Scientist: The target is a polyhydroxyalkanoic acid system family protein from Gammaproteobacteria: MPSIDIRHAHKKPLKEAKEKVTDVAKEIAKKFDLTYGWEGNVLHFERSGVNGKIALAKNEVHVTAELGFLLSMLKPAVESEIRKRLDQHFGTA

The starting nanobody, numbered sequentially, is: QVQLQESGGGLVQAGGSLRLSCAVSGITVSDRSMYWYRQAPGKQRELVAIIFISGFIFYADSAKGRFTISRDNTKNTVYLQMDNLKPEDTAVYYCNAHKGRTDYWGQGTQVTVSS

This is the structural model for those sequences.
Amino acid sequence: MPSIDIRHAHKKPLKEAKEKVTDVAKEIAKKFDLTYGWEGNVLHFERSGVNGKIALAKNEVHVTAELGFLLSMLKPAVESEIRKRLDQHFGTA
Amino acid sequence: QVQLQESGGGLVQAGGSLRLSCAVSGITVSDRSMYWYRQAPGKQRELVAIIFISGFIFYADSAKGRFTISRDNTKNTVYLQMDNLKPEDTAVYYCNAHKGRTDYWGQGTQVTVSS
């Protein structure tokens, strides 16, 4: 069961949505020292103690992530930042 | 070879202050997140603070308002300033870093807070 599970609606063309997801990933990765990369329409992001994905669908962005035991207290900060960046790039749902 | 070495622990009365240092060699503190953890006897190791490359800082609730993490890039050293210490802060404090998939830990420094 993932520690973080966020669904955010969007109505953008896939190419534009993919650019926006990349921007979200860049910003999150910069703040929390993550690496990321695309595999099809799923962006994977990770660091020691964090593994997650941003799955891009036609009308939805779905973020899931797991934090390891030693980083579990970081979960609210990571979740809050993800929600903030999704709202910034895709608009408030 | 990567080496993290904590220092600055000791015995202090409640309400007092200590500054912990983590001297680092073999990796650069400004290139990665740096962590402080602590472990009291019979308890699980717990996160105290993180300083990220970006300069973003996270504190565990038990540390907020009392502890300050910082780094000195020229000395390749990370600090934990601990103020208003409480008996509950008694623990071995560990500095931690990651390089790739490898975890590096210091030997720990004992902090003992007497009432």
């Amino acid at each position: 069961m993932p520690s973080i599970d966020i669904r955010h609606a969007h109505k953008k063309p896939l190419k534009e949505a993919k650019e926006k997801v990349t921007d979200v990933a860049k910003e999150i990765a910069k703040k929390f020292d993550l690496t990321y990369g695309w595999e099809g329409n799923v962006l994977h992001f990770e660091r020691s103690g964090v593994n997650g994905k941003i799955a891009l669908a036609k009308n939805e962005v779905h973020v899931t992530a797991e934090l390891g035991f030693l980083l579990s207290m970081l979960k609210p900060a990571v979740e809050s930042e993800i929600r903030k960046r999704l709202d910034q790039h895709f608009g408030t749902a | 070879q990567v080496q993290l070495q904590e220092s600055g622990g000791g015995l202090v009365q409640a309400g007092g202050s200590l500054r912990l240092s983590c001297a680092v060699s073999g990796i650069t503190v400004s290139d990665r997140s740096m962590y402080w953890y602590r472990q009291a006897p019979g308890k699980q190791r717990e996160l105290v603070a993180i300083i990220f490359i970006s300069g973003f800082i996270f504190y565990a609730d038990s540390a907020k308002g009392r502890f300050t993490i910082s780094r000195d890039n020229t000395k390749n050293t990370v600090y934990l300033q601990m103020d208003n210490l409480k008996p509950e802060d008694t623990a071995v404090y560990y500095c931690n870093a990651h390089k790739g998939r490898t975890d590096y830990w210091g030997q720990g420094t004992q902090v003992t807070v007497s009432s």

Colleague: All structures here, and all gains, losses and ties, are computed rather than measured.

Scientist: The first step mutates binder Arg32 to Leu, Ile50 to Thr and Ile53 to Leu. Arg32 grazes target Asp33, Ile50 rests on target Leu74, and Ile53 packs against Asp33 with a backbone hydrogen bond. Does this improve binding, or is it a liability?

Colleague: It's a large predicted liability, so the starting design stays. No reliable pose emerges, leaving the cause open.

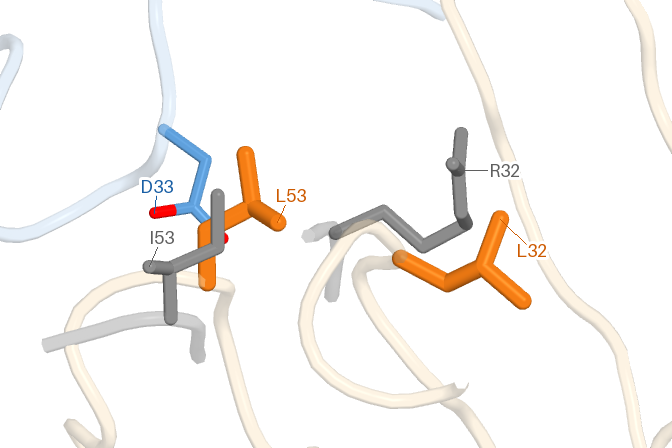
Ile53 to Leu and Arg32 to Leu on the earlier pose near target Asp33, with old side chains gray, new ones orange and target residues blue. The close-ups each come from a single predicted structure, whose polar contacts are dashed; a bond that most other predictions lack is treated as absent in the text.

Scientist: What verdict would you give Phe56 to Tyr, His98 to Thr, Arg101 to Phe and Asp103 to Thr? Phe56 lies against target Lys31 and Phe32, His98 hydrogen-bonds to target Ser48, and the others lack lasting contacts.

Colleague: Favourable; predicted binding goes up, making this the running best. Tyr56 keeps the same partners, Thr98 and Thr103 brush Ser48, and Phe101 has no stable contact. These contacts don't explain the gain.

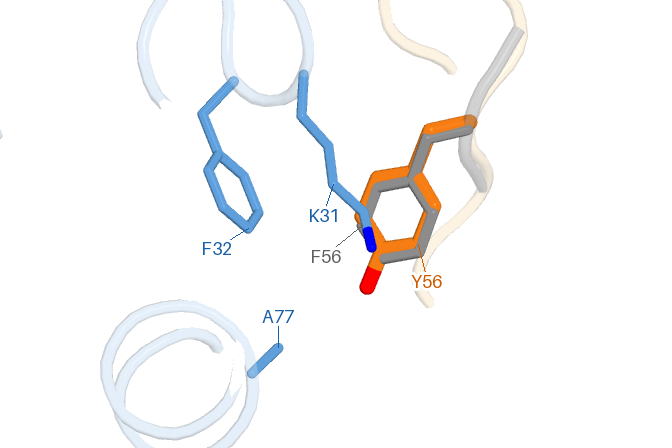
Phe56 to Tyr beside target Lys31, Phe32 and Ala77.

Scientist: Take Phe52 to Trp, Ser54 to Thr, Phe58 to Gln and Thr98 to Pro. On the target, Phe52 touches Phe32, Asp33 and Leu74, Ser54 bonds to Lys31's backbone, Phe58 covers Met73, Leu74 and Ala77, and Thr98 brushes Ser48. Is this worse than the running best?

Colleague: Yes, it's predicted to be far worse, with no dependable placement. Changing both rings may disturb the hydrophobic packing.

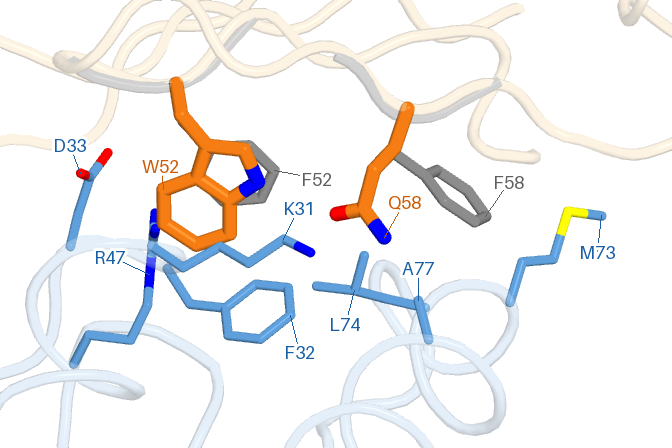
Phe52 to Trp and Phe58 to Gln on the earlier pose, near target Phe32, Met73 and Leu74.

Scientist: Do Ile53 to Thr, Ser54 to Lys and Tyr56 to Ser help or hurt? The old residues meet target Asp33, Lys31's backbone, and Lys31 and Phe32, respectively.

Colleague: They hurt predicted binding badly. Thr53 hydrogen-bonds to Asp33, Lys54 reaches target Lys30, and Ser56 bonds to Lys31's backbone. Those contacts probably can't replace a ring against Phe32, and Lys54 brings positive charge toward target lysines.

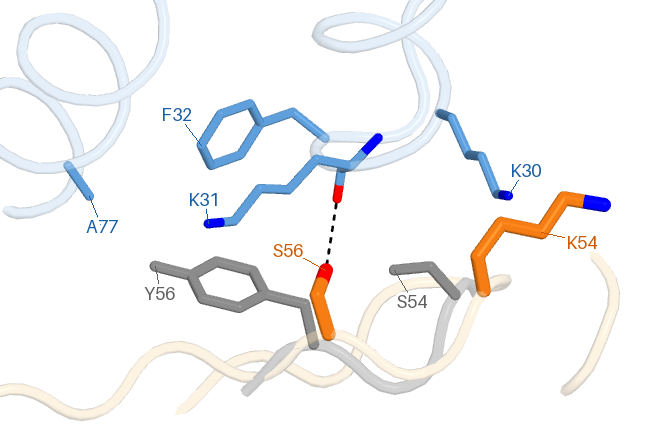
Tyr56 to Ser and Ser54 to Lys near target Lys30, Lys31 and Phe32.

Scientist: Your verdict on Ile53 to Asn and Phe58 to Val? Ile53 holds target Asp33, and Phe58 spans target Met73, Leu74 and Ala77.

Colleague: Unfavourable; modelled binding goes down. Asn53 loses the backbone bond and Val58 misses Ala77. Binder Ile50 also leaves Leu74, and binder Tyr37 loses its bond to target Leu70's backbone, suggesting a broader loosening.

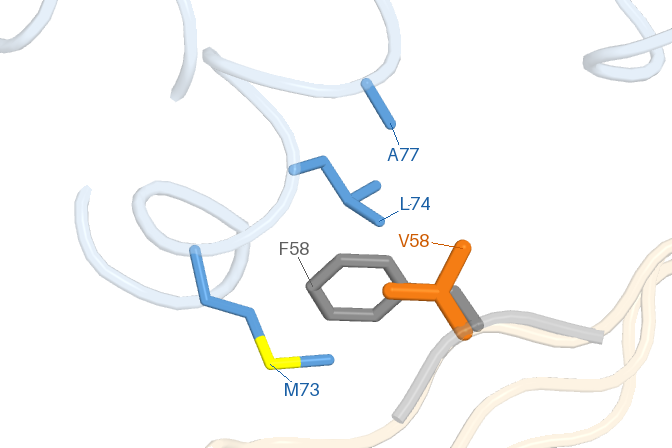
Phe58 to Val beside target Met73, Leu74 and Ala77.

Scientist: Consider Ser33 to Thr, Tyr56 to Phe, Phe101 to Lys and Thr103 to Asp. Ser33 hydrogen-bonds to target Asp33 and Arg47, Tyr56 touches target Lys31 and Phe32, Phe101 has no regular partner, and Thr103 skims target Ser48. Is this variant worse?

Colleague: Yes, in the prediction. Thr33 and Phe56 keep those contacts, Lys101 grazes target Glu46 and Ser48, and Asp103 bonds to Ser48. Binder Ala60 gains target Met73 while binder Tyr37 loses its Leu70 bond. No clear cause stands out.

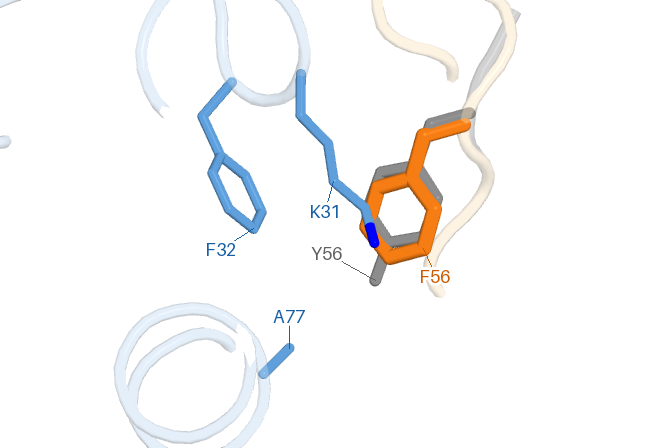
Tyr56 to Phe near target Lys31, Phe32 and Ala77.

Scientist: Are Tyr56 to Phe, Thr98 to Arg, Phe101 to Arg and Thr103 to Glu an improvement or a liability? Tyr56 rests on target Lys31 and Phe32, both threonines skim target Ser48, and Phe101 lacks a fixed contact.

Colleague: A severe predicted liability, without a trustworthy pose. Two added arginines in CDR3 might be unwelcome near target Arg47.

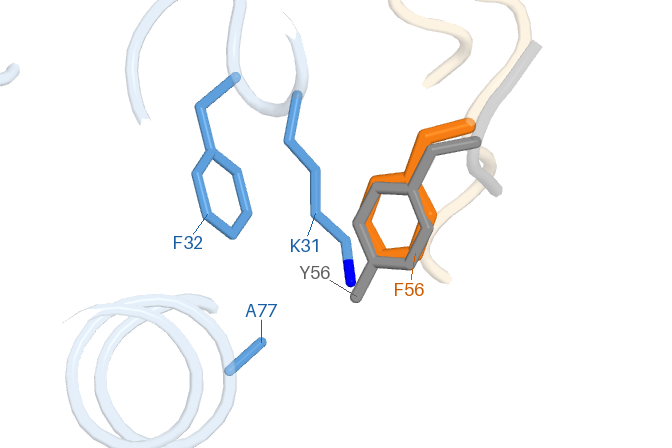
Tyr56 to Phe with target Lys31, Phe32 and Ala77.

Scientist: How would you judge Tyr56 to Leu and Phe58 to Val? One ring meets target Lys31 and Phe32, the other target Met73, Leu74 and Ala77.

Colleague: Very unfavourably; predicted binding drops sharply. Leu56 keeps both partners, but Val58 misses Ala77 and binder Tyr37 loses its Leu70 bond. Leucine may cover Phe32 less well than a flat ring, though its effect isn't isolated.

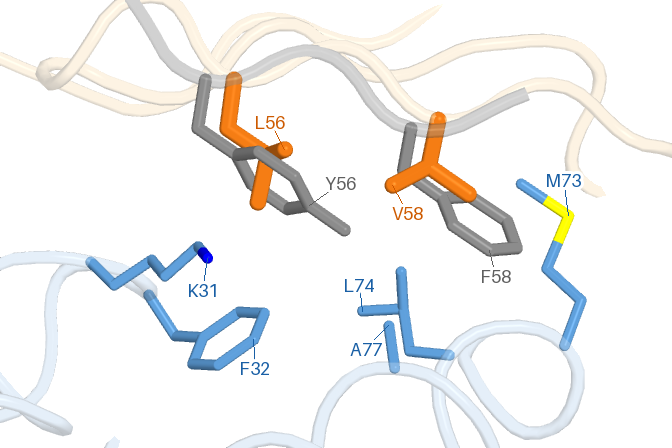
Phe58 to Val and Tyr56 to Leu near target Lys31, Phe32, Met73 and Leu74.

Scientist: Is a variant with Ile53 to Arg, Tyr56 to Phe and Thr98 to Gln worse than the running best? Those positions touch target Asp33, Lys31 and Phe32, and, faintly, Ser48.

Colleague: Yes, it's computed to be worse. Yet Arg53 forms a salt bridge with Asp33, Gln98 hydrogen-bonds to target Arg47, Phe56 keeps its partners, and binder Ser33 adds a backbone bond to Asp33. The contacts leave the loss unexplained.

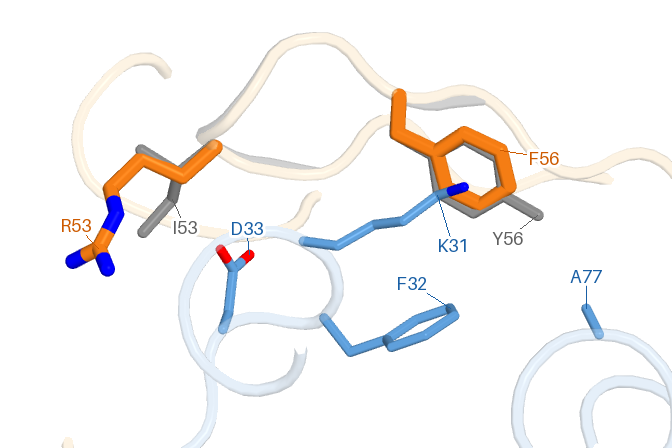
Tyr56 to Phe and Ile53 to Arg near target Lys31, Phe32 and Asp33.

Scientist: Do Phe52 to Val, Tyr56 to Ile, Phe58 to Leu and Thr98 to Asn help or hurt? The rings cover the target from Lys31 to Asp33, plus Met73, Leu74 and Ala77, while Thr98 grazes target Ser48.

Colleague: They hurt greatly in the prediction, and no convincing complex forms. Shrinking three neighbouring rings probably sacrifices too much packing.

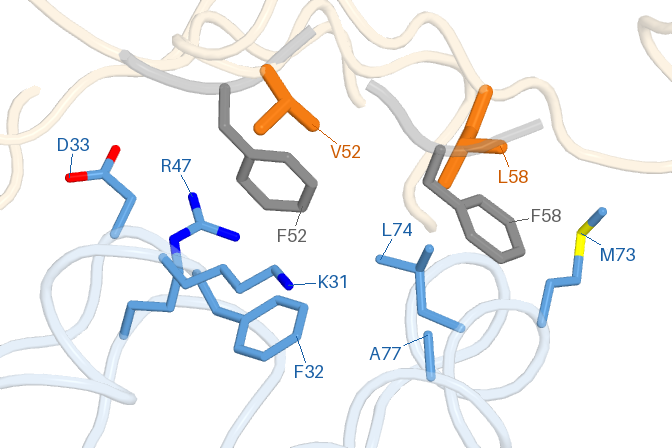
Phe52 to Val and Phe58 to Leu near target Phe32, Met73 and Leu74.

Scientist: What about Phe52 to Tyr, Ile53 to Lys, Tyr56 to Thr and Phe58 to Tyr? Together, the old residues contact target Lys31, Phe32, Asp33, Met73, Leu74 and Ala77.

Colleague: Unfavourable; predicted binding falls steeply and the pose is uncertain. New hydroxyls facing hydrophobic surface could be costly, as could losing the ring at 56.

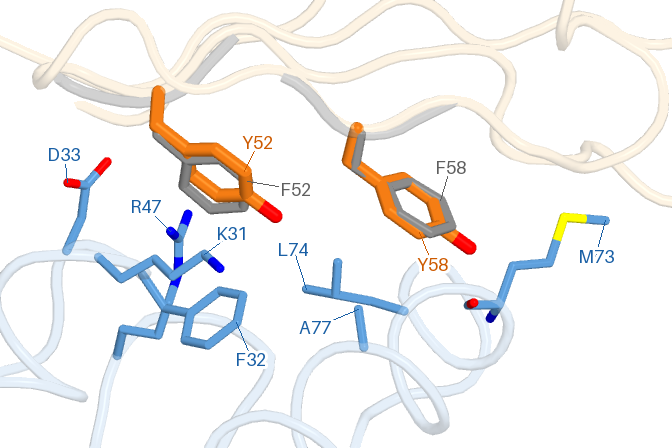
Phe52 to Tyr and Phe58 to Tyr on the earlier pose, near target Phe32, Met73 and Leu74.

Scientist: Next come Phe52 to Tyr, Ile53 to Leu, Phe58 to Ile and Thr103 to Ser. The first three touch target Phe32, Asp33, Met73, Leu74 and Ala77 between them, and Thr103 brushes target Ser48. Is this worse?

Colleague: Yes, far worse as modelled, with no reliable pose. Even chemically modest swaps may add up to a poor fit.

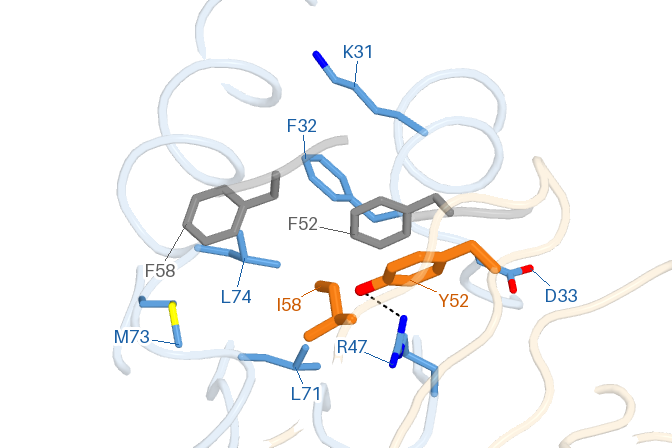
Phe52 to Tyr and Phe58 to Ile near target Phe32, Leu71, Met73 and Leu74.

Scientist: Do Ser33 to Asn and Phe52 to Tyr improve binding? Ser33 bonds to target Asp33 and Arg47, and Phe52 sits against target Phe32, Asp33 and Leu74.

Colleague: No, they're a major predicted liability, and the binder finds no clear placement. Both side chains grow beside Asp33, where room may be limited.

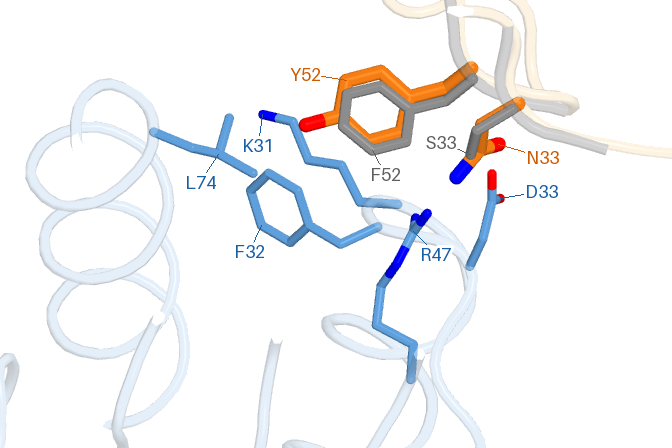
Phe52 to Tyr and Ser33 to Asn on the earlier pose, near target Phe32, Asp33 and Arg47.

Scientist: Your verdict on Arg32 to Leu, Phe58 to Pro and Gly100 to Tyr? Only Phe58 has lasting contacts, with target Met73, Leu74 and Ala77.

Colleague: Favourable; predicted binding rises, and this becomes the running best. Tyr100 packs against target Asp33, Leu34 and Thr35 and makes a backbone-to-backbone bond with target Ser48. Leu32 has no stable partner, Pro58 gives up Ala77, and binder Ser33 loses target Arg47, which binder Thr98 now touches. Tyr100's added surface plausibly drives the gain, but it isn't tested alone.

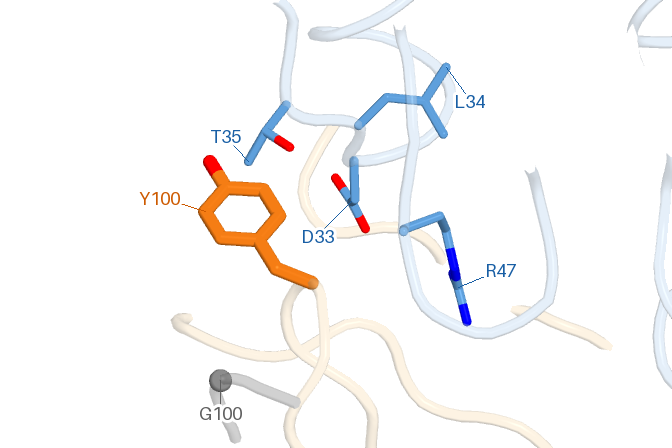
Gly100 to Tyr near target Asp33, Leu34, Thr35 and Arg47, with the old binder overlaid on the new pose.

Scientist: Is a variant with Tyr35 to Glu and Ile53 to Arg worse than that? Tyr35 hydrogen-bonds to target Arg47, and Ile53 leans on target Asp33.

Colleague: No, it's predicted to be better and takes over as the running best. Glu35 forms a salt bridge with Arg47, and Arg53 adds a salt bridge and backbone bond to Asp33. Binder Phe52 trades target Leu74 for Asp33. Matching both charges probably helps, although Arg53 also appeared in a weaker variant, so context may matter.

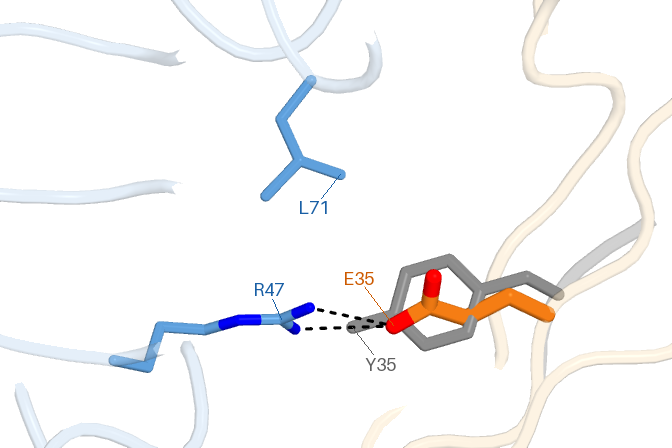
Tyr35 to Glu beside target Arg47 and Leu71.

Scientist: Do Arg53 to Tyr and Thr98 to Lys help or hurt? Arg53 pairs with target Asp33, and Thr98 rests against target Arg47.

Colleague: They hurt predicted binding greatly. Tyr53 keeps only the backbone bond, Lys98 puts positive charge beside Arg47, and binder Tyr100 loses Asp33. A lost attraction plus a new repulsion is the likely reason.

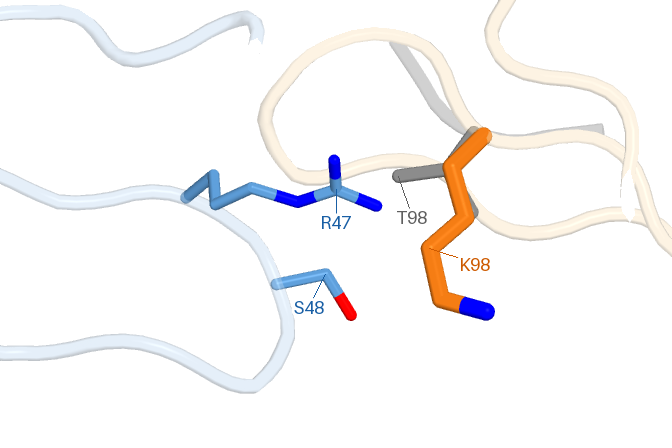
Thr98 to Lys near target Arg47 and Ser48.

Scientist: How do you rate Ser33 to Tyr, Ser54 to Tyr and Tyr100 to Phe? On the target, the serines bond to Asp33 and Lys31's backbone, while Tyr100 meets Asp33, Leu34, Thr35 and Ser48.

Colleague: Unfavourable; computed binding plunges. Tyr33 bonds to target Arg47 instead, Tyr54 touches target Lys30, and Phe100 retains only Thr35 and Ser48. Binder Trp105 also leaves target Leu70. The bulky rings may displace close polar contacts, and the hydroxyl at 100 may matter too.

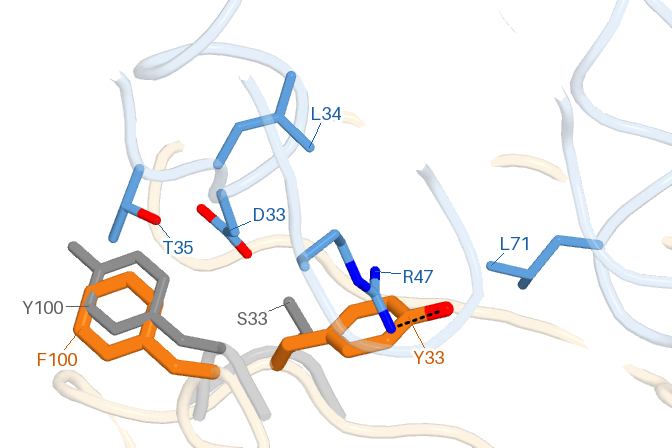
Tyr100 to Phe and Ser33 to Tyr near target Asp33, Leu34, Thr35 and Arg47.

Scientist: Take Glu35 to Tyr, Pro58 to Phe and Phe101 to Asn. Glu35 pairs with target Arg47, Pro58 touches target Leu74, and Phe101 now lies against target Thr35, Glu46 and Arg47. Is this worse?

Colleague: Yes, it's predicted to be worse. Tyr35 hydrogen-bonds to Arg47 and touches target Leu71, Phe58 regains target Met73 and Ala77, and Asn101 bonds to target Ser48's backbone. Those gains apparently don't repay the lost salt bridge, Phe101's packing and binder Arg53's backbone bond.

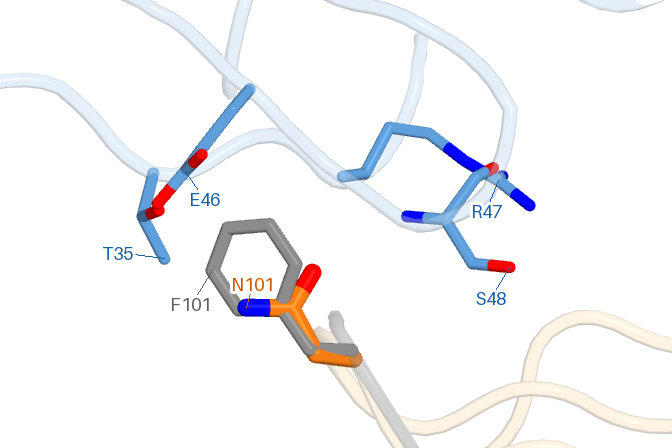
Phe101 to Asn near target Thr35, Glu46, Arg47 and Ser48.

Scientist: Are Ile50 to Leu, Phe52 to Trp, Tyr100 to Leu and Phe101 to Asn an improvement or a liability? Ile50 touches target Leu74, Phe52 target Phe32 and Asp33, and the CDR3 rings cover the target from Asp33 to Thr35 and Glu46 to Ser48.

Colleague: A large predicted liability. Leu50 keeps Leu74, and Trp52 trades Asp33 for target Arg47, Leu71 and Leu74. Leu100 only grazes Ser48 and Asn101 has no lasting contact, so losing the CDR3 packing probably dominates.

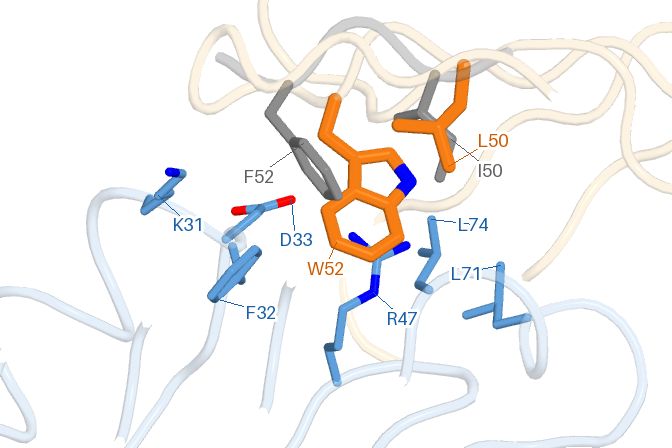
Phe52 to Trp and Ile50 to Leu near target Phe32, Arg47, Leu71 and Leu74.

Scientist: Which design is best overall?

Colleague: The one from the Tyr35 to Glu and Ile53 to Arg step, which also carries Leu32, Tyr56, Pro58, Thr98, Tyr100, Phe101 and Thr103. It's predicted to bind far better than the start, with a confidently modelled interface: QVQLQESGGGLVQAGGSLRLSCAVSGITVSDLSMEWYRQAPGKQRELVAIIFRSGYIPYADSAKGRFTISRDNTKNTVYLQMDNLKPEDTAVYYCNATKYFTTYWGQGTQVTVSS

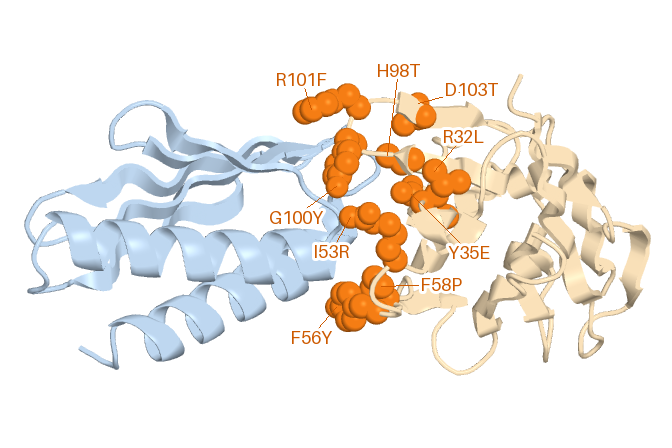
The final complex, with the target pale blue, the binder pale orange and side chains that differ from the start as orange spheres.

Scientist: What does this target want from a binder?

Colleague: The predictions favour complementary charges surrounded by rings. Binder Glu35 pairs with target Arg47, and Arg53 with target Asp33. Phe52 and Tyr56 cover target Phe32, while Tyr100 and Phe101 spread over the surface around target Thr35 and Arg47. Small serines at binder 33 and 54 bond to target Asp33 and Lys31's backbone.

Binder Ile50 and Pro58 give target Leu74 hydrophobic partners, so position 58 needn't be aromatic. Framework Tyr37, Gln44, Leu47 and Trp105 support the target's Phe69, Leu70 and Met73.

The predictions argue against replacing Phe52, removing the rings at 56, 100 or 101, enlarging those serines, or putting positive charge at 98 beside target Arg47. Every step combines mutations, so each of these preferences remains an inference.